# Substitutions in an antibody Fv directed at ribosomal protein bS18

The target was small ribosomal subunit protein bS18 from the Terrabacteria group.

Target sequence: MSEQNSRPQNSERPQRSRRPQGGPRRRRKVDYIAANHIEFIDYKNTELLERFISERGKILPRRVTGTSAKNQRKVTTAIKRARIMALLPFVTED

Starting Fv, with heavy (HC) and light (LC) chains each numbered sequentially: VH: QVQLQESGPGLVKPSQTLSLTCSFSGFSLSNSPNLVGWIRQPSGKGLEWLAHINYLDRAYYNPSLKSRLTISKDTSKNQVSLKITSVTAADTAVYFCAHLYLLSLAFDYWGQGTLVTVSS VL: DIQMTQSTSSLSASVGDRVTITCRASQSVDGMLNWYQQKPGKAVKLLIYYASSLQSGVPSRFSGSGSGTDYTLTISSLQQEDFATYFCQQEENIPFTFGQGTKLEIK

Backbone model:
Amino acid sequence: MSEQNSRPQNSERPQRSRRPQGGPRRRRKVDYIAANHIEFIDYKNTELLERFISERGKILPRRVTGTSAKNQRKVTTAIKRARIMALLPFVTED
Amino acid sequence: QVQLQESGPGLVKPSQTLSLTCSFSGFSLSNSPNLVGWIRQPSGKGLEWLAHINYLDRAYYNPSLKSRLTISKDTSKNQVSLKITSVTAADTAVYFCAHLYLLSLAFDYWGQGTLVTVSS
Amino acid sequence: DIQMTQSTSSLSASVGDRVTITCRASQSVDGMLNWYQQKPGKAVKLLIYYASSLQSGVPSRFSGSGSGTDYTLTISSLQQEDFATYFCQQEENIPFTFGQGTKLEIK
Repeated sequence: MSEQNSRPQNSERPQRSRRPQGGPRRRRKVDYIAANHIEFIDYKNTELLERFISERGKILPRRVTGTSAKNQRKVTTAIKRARIMALLPFVTED
Repeated sequence: QVQLQESGPGLVKPSQTLSLTCSFSGFSLSNSPNLVGWIRQPSGKGLEWLAHINYLDRAYYNPSLKSRLTISKDTSKNQVSLKITSVTAADTAVYFCAHLYLLSLAFDYWGQGTLVTVSS
Repeated sequence: DIQMTQSTSSLSASVGDRVTITCRASQSVDGMLNWYQQKPGKAVKLLIYYASSLQSGVPSRFSGSGSGTDYTLTISSLQQEDFATYFCQQEENIPFTFGQGTKLEIK
């Protein structure tokens, strides 16, 4: 039940953090691909693939997303295809 | 079988716009995972990627050319065009168009190239 | 930008020799690395894609290997028709970049 929504209030300010637990206590580190029974990772499915890239376009590591090694390789390949097809951004240099 | 052929003006004066056309056969840019890119090679130098365009009209450009490039396609004619504005002697090169197929992730078929000389 | 360096610009070898051409990237290209052959008067030819996959129609004496920043193209038994210039190219990030080339001369 934890939604990191925008801010609250008034007062101020949140406090927190107990993050709750960190954001992660909930179902963090669950392999999304396995949990949703995704057998084919389509390079055209940018909505799916965007869950695995950062704001700068970098591919997120397994420890952040909970993705298995097998599924990480599949997602990585699909993202690289999507970049070349101009469907997803390449990494920005800052 | 995939074939590509470049055509261009041969000689262009400085500050003008260079226009190139790639005519191709053996694949389509309408509804399949094909791309066409442009690569150039100045005399005695290495290869430089310029741009590529996909079947959805989305394109990437080499940032070093600072928006002087425009790539476009005409799928009904099986052609891709490249324009380079404000040319200088540094734009003198052999210009290639090439096919990129998503499964190989590489420029797998190239045209023979067309020489463009920028000279006053 | 990712710079691709082919440290050897020219290489001489005899027919039958094993030849290795190297390519180094300024940062990891994660296997997004291709090899091309250019002969005078001929269209550029793709040899190897994705670091080690052999393009259809390319003789099996050509092979590619490497990972991260260091890649090699190997010709296991050099033939007369292999006289050409060889380029590596990365597609990990834009701009896509090529090595400066290695010219292979056959004695």

All structures and changes in binding described here were predicted by computation, and none was measured.

## Trial 1

The substitutions HC L105A and LC Y50N were together computed to be highly favorable, and this variant became the parent sequence. The starting Fv could not be placed reliably on the target, whereas the variant could. HC A105 only grazed target I84, and LC N50 made no persistent contact. Removing a large side chain may have relieved an obstruction, but the new contacts did not explain the gain.

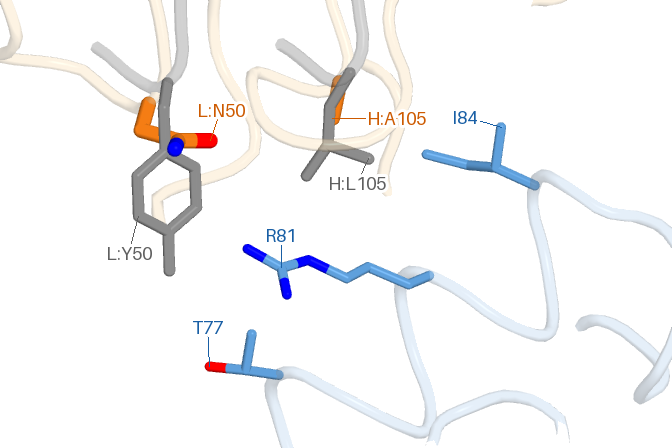
HC L105A and LC Y50N near target T77, R81 and I84, with old side chains gray, new ones orange and target residues blue. Dashes in these pictures mark polar contacts in a single prediction; the text follows the consensus of the predictions, so the two can differ.

## Trial 2

With HC S32T and HC L100P, predicted affinity decreased, and the parent sequence was kept. HC S32 in CDR-H1 had hydrogen-bonded to target Y43, and HC L100 in CDR-H3 had rested against target I84. Neither replacement held a contact. HC L35 and L102 also lost packing while HC L103 and LC F96 gained some, suggesting a rearrangement, perhaps because proline restricts the loop backbone.

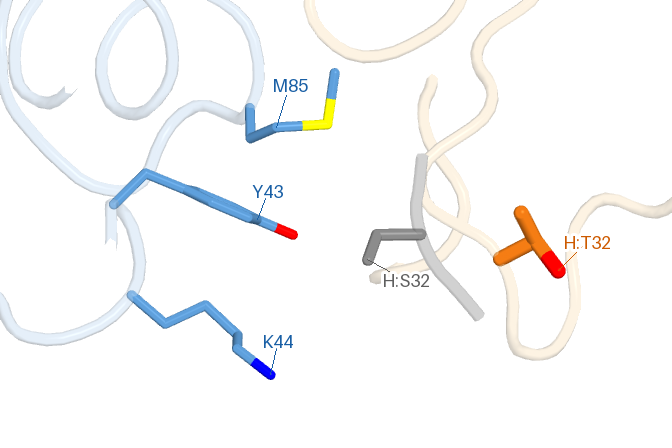
HC S32T with target Y43, K44 and M85.

## Trial 3

The pairing of LC D30N with LC E92D was computed to be unfavorable and was dropped. Both original carboxylates, in CDR-L1 and CDR-L3, had formed salt bridges with target K80. Neutral LC N30 kept only a backbone hydrogen bond to that lysine, while the shorter LC D92 lost its bridge and merely brushed target F90. Pairing with K80 thus appeared to depend on both charge and reach.

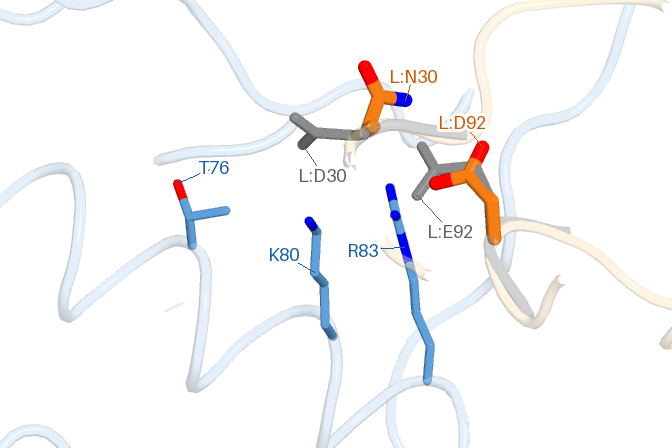
LC D30N and LC E92D with target T76, K80 and R83.

## Trial 4

Introducing HC L35F and HC Y60D decreased predicted affinity sharply, and neither was retained. HC L35 in CDR-H1 had lain against target I84 and M85. HC Y60 in CDR-H2 had covered target A86 and F90 and hydrogen-bonded to the backbone of target L88. The variant had no reliable bound arrangement. Crowding by phenylalanine or a charge beside nonpolar residues could each have been responsible.

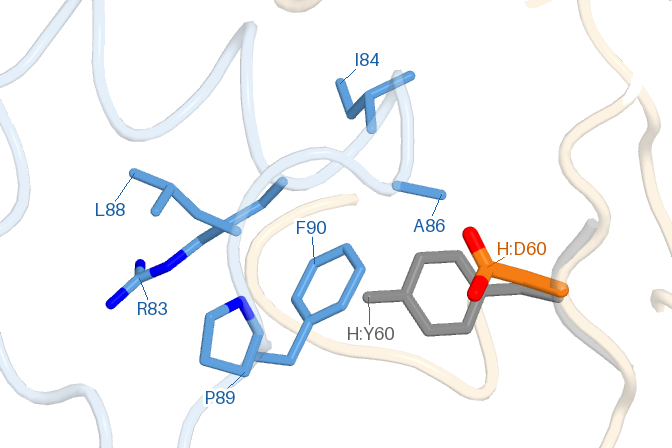
HC Y60D, overlaid on the parent's pose, with target I84, A86, L88 and F90.

## Trial 5

HC N54M combined with HC R58I was computed to be strongly unfavorable, so the parent sequence stood. In CDR-H2, HC N54 and R58 had hydrogen-bonded to the backbone of target M85 and A86, respectively, while packing against those residues. Methionine and isoleucine side chains cannot donate such bonds, but with no dependable model of this complex, the cause remained uncertain.

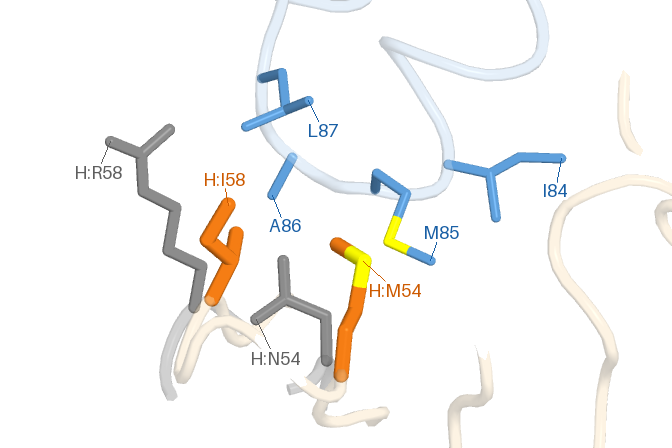
HC R58I and HC N54M, overlaid on the parent's pose, with target M85, A86 and L87.

## Trial 6

After HC S32F and HC R58Q, predicted affinity decreased greatly, and the variant was set aside. HC F32 exchanged the serine's hydrogen bond for packing against target Y43 and K44. HC Q58 only skimmed target M85, A86 and L87, giving up the arginine's hold on A86, and HC L35 lost contact with target I84. The added aromatic packing apparently could not offset these losses.

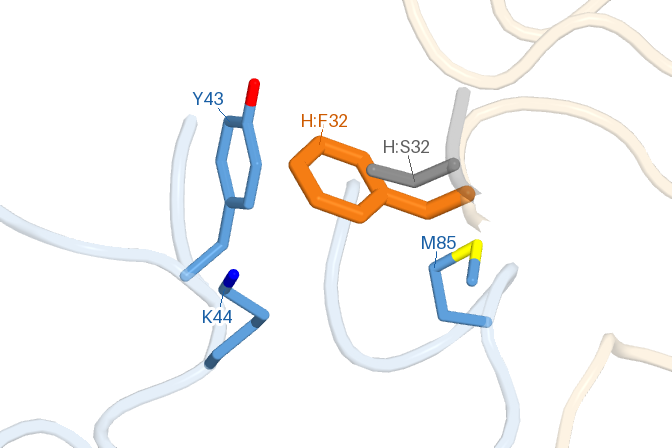
HC S32F with target Y43, K44 and M85.

## Trial 7

The single substitution HC L35D was computed to be highly unfavorable and was not carried forward. Leucine had offered a hydrocarbon surface to target I84 and M85, and with aspartate no convincing binding mode emerged. Burying a carboxylate against these nonpolar side chains would strip away its water without supplying a charged partner, a likely reason for the loss.

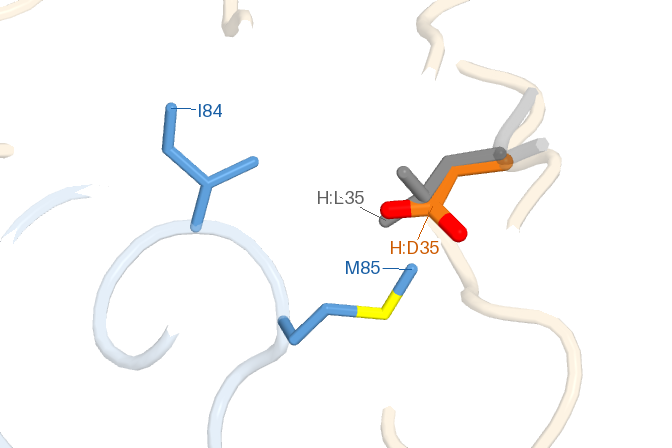
HC L35D, overlaid on the parent's pose, with target I84 and M85.

## Trial 8

Together, HC L103Q and LC M32F decreased predicted affinity, leaving the parent sequence in place. HC L103 in CDR-H3 had packed along target R81, which glutamine scarcely reached. In CDR-L1, LC F32 still lay against target K80, as methionine had. Either the lost leucine contact or a poorer fit of the rigid ring could have accounted for the decrease.

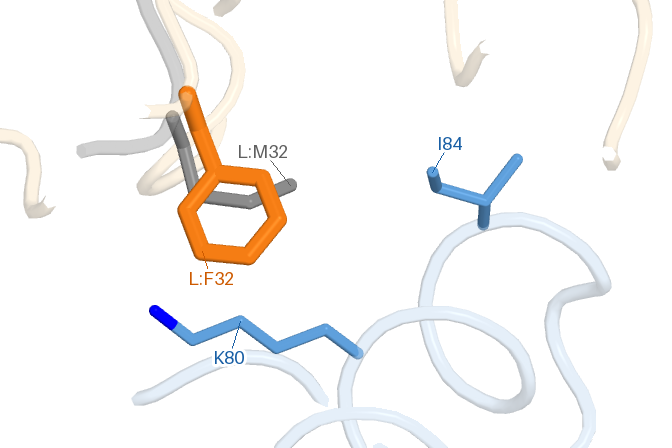
LC M32F with target K80 and I84.

## Trial 9

With HC N54Q and LC E91T, predicted affinity increased, and both entered the parent sequence. HC Q54 preserved the asparagine's packing against target M85 and its hydrogen bond to that residue's backbone. LC E91 in CDR-L3 had lightly touched target I84 and F90, and threonine brushed only F90. These similar contacts did not explain the gain, although removing a charge beside a nonpolar patch, or lengthening the amide side chain, might have helped.

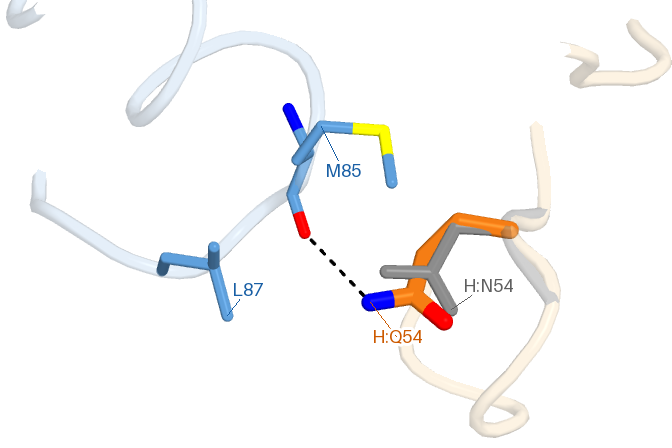
HC N54Q with target M85 and L87.

## Trial 10

The reversion HC Q54N, accompanied by LC N93D, was computed to be unfavorable and was discarded. HC N54 kept the contacts with target M85, although HC R58 came away from target L87. LC N93 in CDR-L3 had packed against target F90 and hydrogen-bonded to the backbone of target V91, whereas aspartate only grazed F90. Loss of the amide donor was a plausible cause, but the reversion may also have contributed.

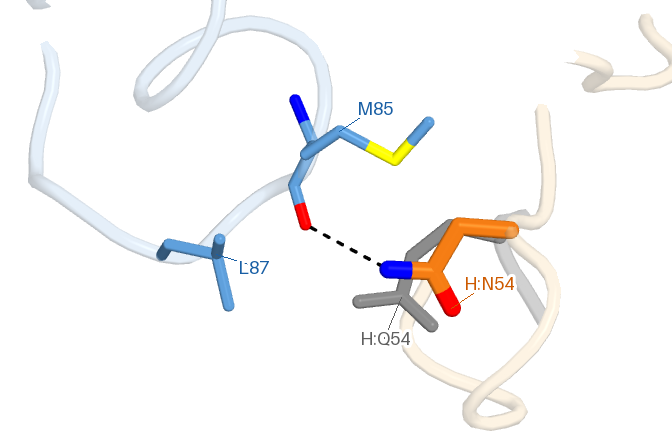
HC Q54N with target M85 and L87.

## Trial 11

LC M32W alone produced a large decrease in predicted affinity, and methionine was retained. Its flexible side chain had fitted against target K80, while the tryptophan variant could not be positioned with confidence. The indole was probably too bulky, a reading compatible with the milder decrease when phenylalanine occupied this site in trial 8.

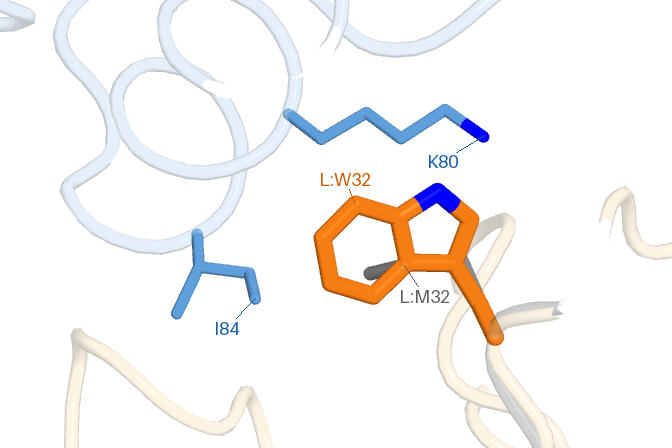
LC M32W, overlaid on the parent's pose, with target K80 and I84.

## Trial 12

The substitutions LC I94F and LC F96W were computed to be strongly unfavorable and were not kept. Both CDR-L3 positions still contacted target F90, and LC W96 also reached target I84. However, HC L35 and L100 lost their packing against I84. The larger light-chain residues may therefore have gained contact by displacing the heavy-chain leucines.

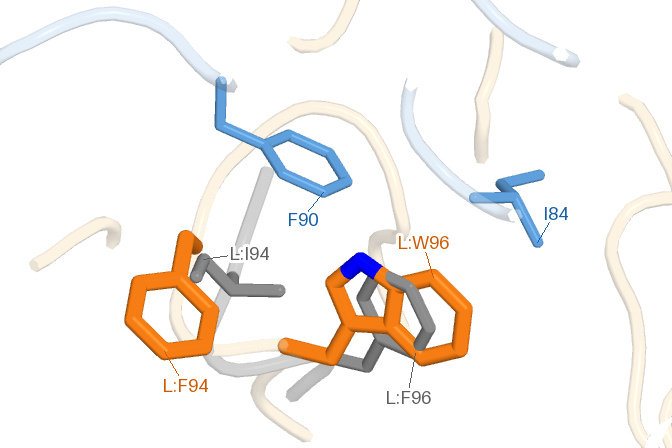
LC F96W and LC I94F with target I84 and F90.

## Trial 13

HC Y55G and HC L103G left predicted affinity essentially unchanged, and the parent sequence remained. The glycines gave up the packing of HC Y55, in CDR-H2, against target M85 and nearly all that of HC L103 against target R81. These contacts seemed dispensable, which indirectly pointed to LC M32F as the costlier substitution in trial 8.

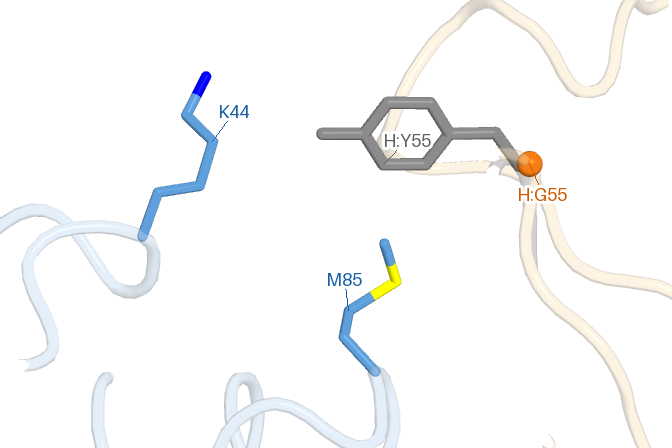
HC Y55G with target K44 and M85.

## Trial 14

The substitution HC N31Q was computed to be about neutral and was not adopted. Neither amide at this CDR-H1 position maintained contact with the target, so the extra methylene presumably had little to improve or disturb.

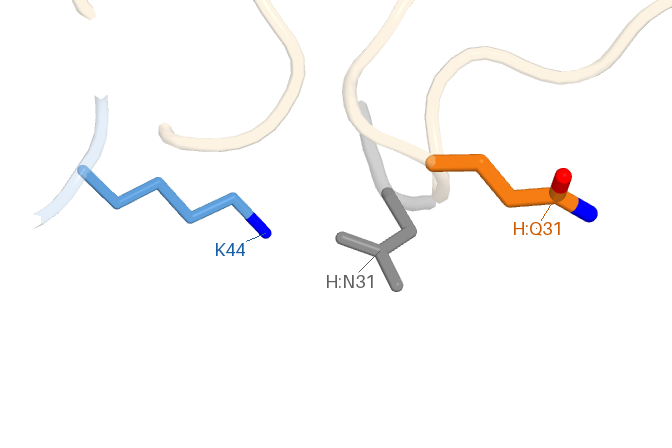
HC N31Q with target K44.

## Trial 15

HC Y60N increased predicted affinity and was incorporated into the parent sequence. Asparagine preserved the tyrosine's packing against target A86 and F90 and added hydrogen bonds to the backbone of target R83 and I84. Carbonyl groups at the end of a helix often lack partners, and the short amide probably suited them. Aspartate, present in trial 4, has a similar shape but cannot donate these bonds.

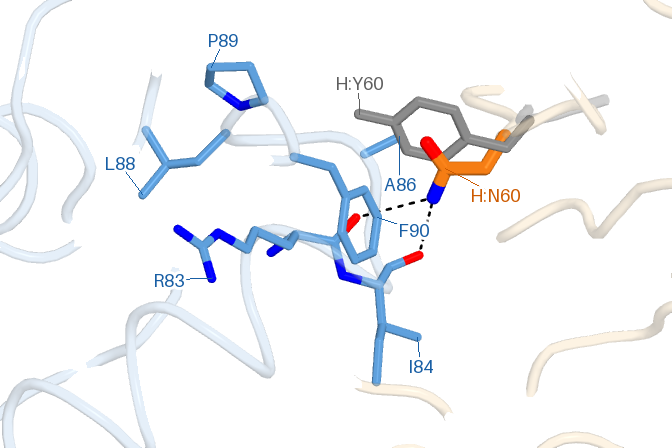
HC Y60N with target R83, I84, A86 and F90.

## Trial 16

With HC R58F and HC A105F, predicted affinity hardly moved, and the parent sequence was kept. HC F58 retained packing against target A86 and L87 but lost the backbone hydrogen bond. HC F105 in CDR-H3 reached target K80, R81 and I84. Elsewhere, LC F96 gained contact with I84 and HC L103 left R81. The added contacts brought no net benefit, yet tolerance of phenylalanine argued against size at HC 105 as a simple explanation for trial 1.

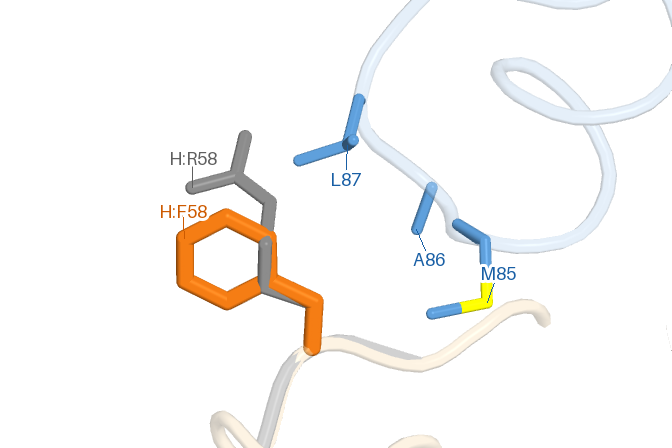
HC R58F with target M85, A86 and L87.

## Trial 17

The combination of HC Y55D and HC A105S was computed to be roughly neutral and was not taken forward. Aspartate lost the tyrosine's contact with target M85, and serine, like alanine, only grazed target I84. Unlike HC 35, HC 55 appeared to accept a charge, perhaps because the side chain could remain in water.

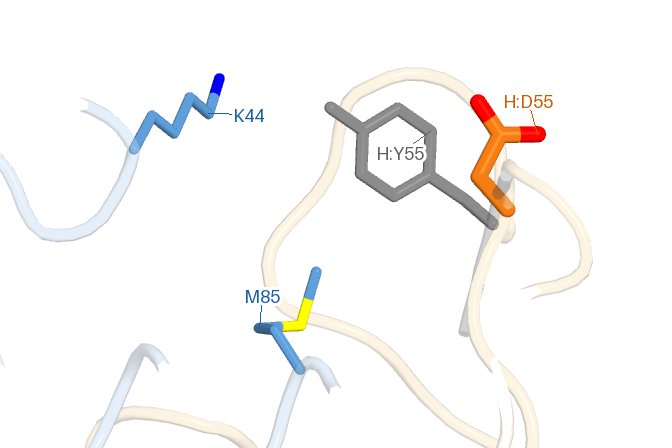
HC Y55D with target K44 and M85.

## Trial 18

On its own, HC R58F made no appreciable difference to predicted affinity, and arginine stayed. Phenylalanine again lay against target A86 and L87 without the backbone hydrogen bond, suggesting that packing sufficed in this parent. By comparison, HC A105F had probably been near neutral in trial 16.

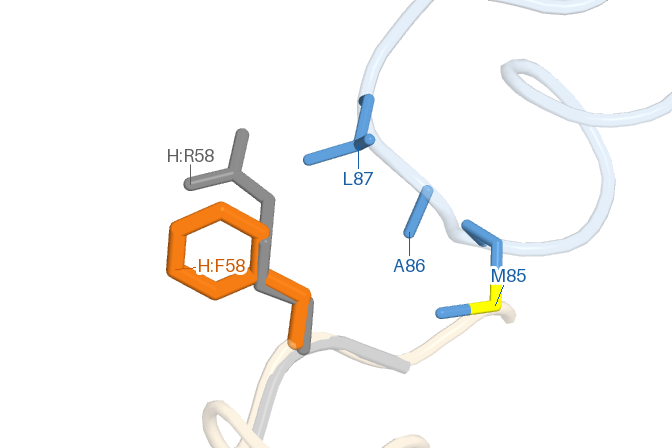
HC R58F beside target M85, A86 and L87.

## The resulting design

The best design overall came from trial 15 and carried HC N54Q, Y60N and L105A with LC Y50N and E91T. Its predicted affinity was far above that of the starting Fv, and its interface was modelled with confidence.

Final sequence: VH: QVQLQESGPGLVKPSQTLSLTCSFSGFSLSNSPNLVGWIRQPSGKGLEWLAHIQYLDRANYNPSLKSRLTISKDTSKNQVSLKITSVTAADTAVYFCAHLYLLSAAFDYWGQGTLVTVSS VL: DIQMTQSTSSLSASVGDRVTITCRASQSVDGMLNWYQQKPGKAVKLLIYNASSLQSGVPSRFSGSGSGTDYTLTISSLQQEDFATYFCQQTENIPFTFGQGTKLEIK

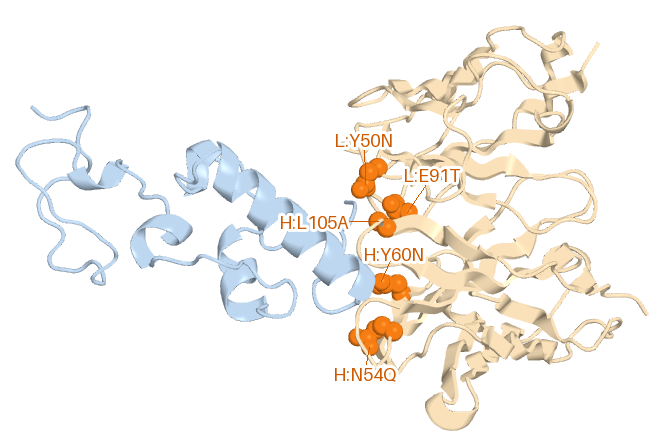
The whole final complex, with the target pale blue, the binder pale orange and side chains that differ from the start as orange spheres.

## What the predictions favored

The predictions favored aliphatic side chains around target I84 and M85. HC L35, L100 and L102 supplied these, with L102 also reaching target Y43 and R81. Every variant that replaced HC L35 or drew it away from I84 had lower predicted affinity. Nearby, target F90 was enclosed by LC N93, I94 and F96 together with HC N60.

Around this nonpolar center, the preferred design paired polar side chains with the target backbone: HC H52 with I84, HC Q54 with M85, HC N60 with R83 and I84, and LC N93 with V91. The evidence was clearest for asparagine at HC 60, which was tested alone. HC S32 offered a small hydroxyl group to target Y43, while target K80 was best served by the carboxylates of LC D30 and E92 and the flexible LC M32.

The predictions disfavored aspartate at HC 35 and tryptophan at LC 32. Paired substitutions also cautioned against enlarging LC 94 and 96 together, removing the salt bridges to target K80, or placing proline at HC 100. HC 31, 55, 103 and 105 appeared more tolerant. HC 58 accepted arginine or phenylalanine, whereas isoleucine and glutamine there occurred only in pairs computed to be strongly unfavorable.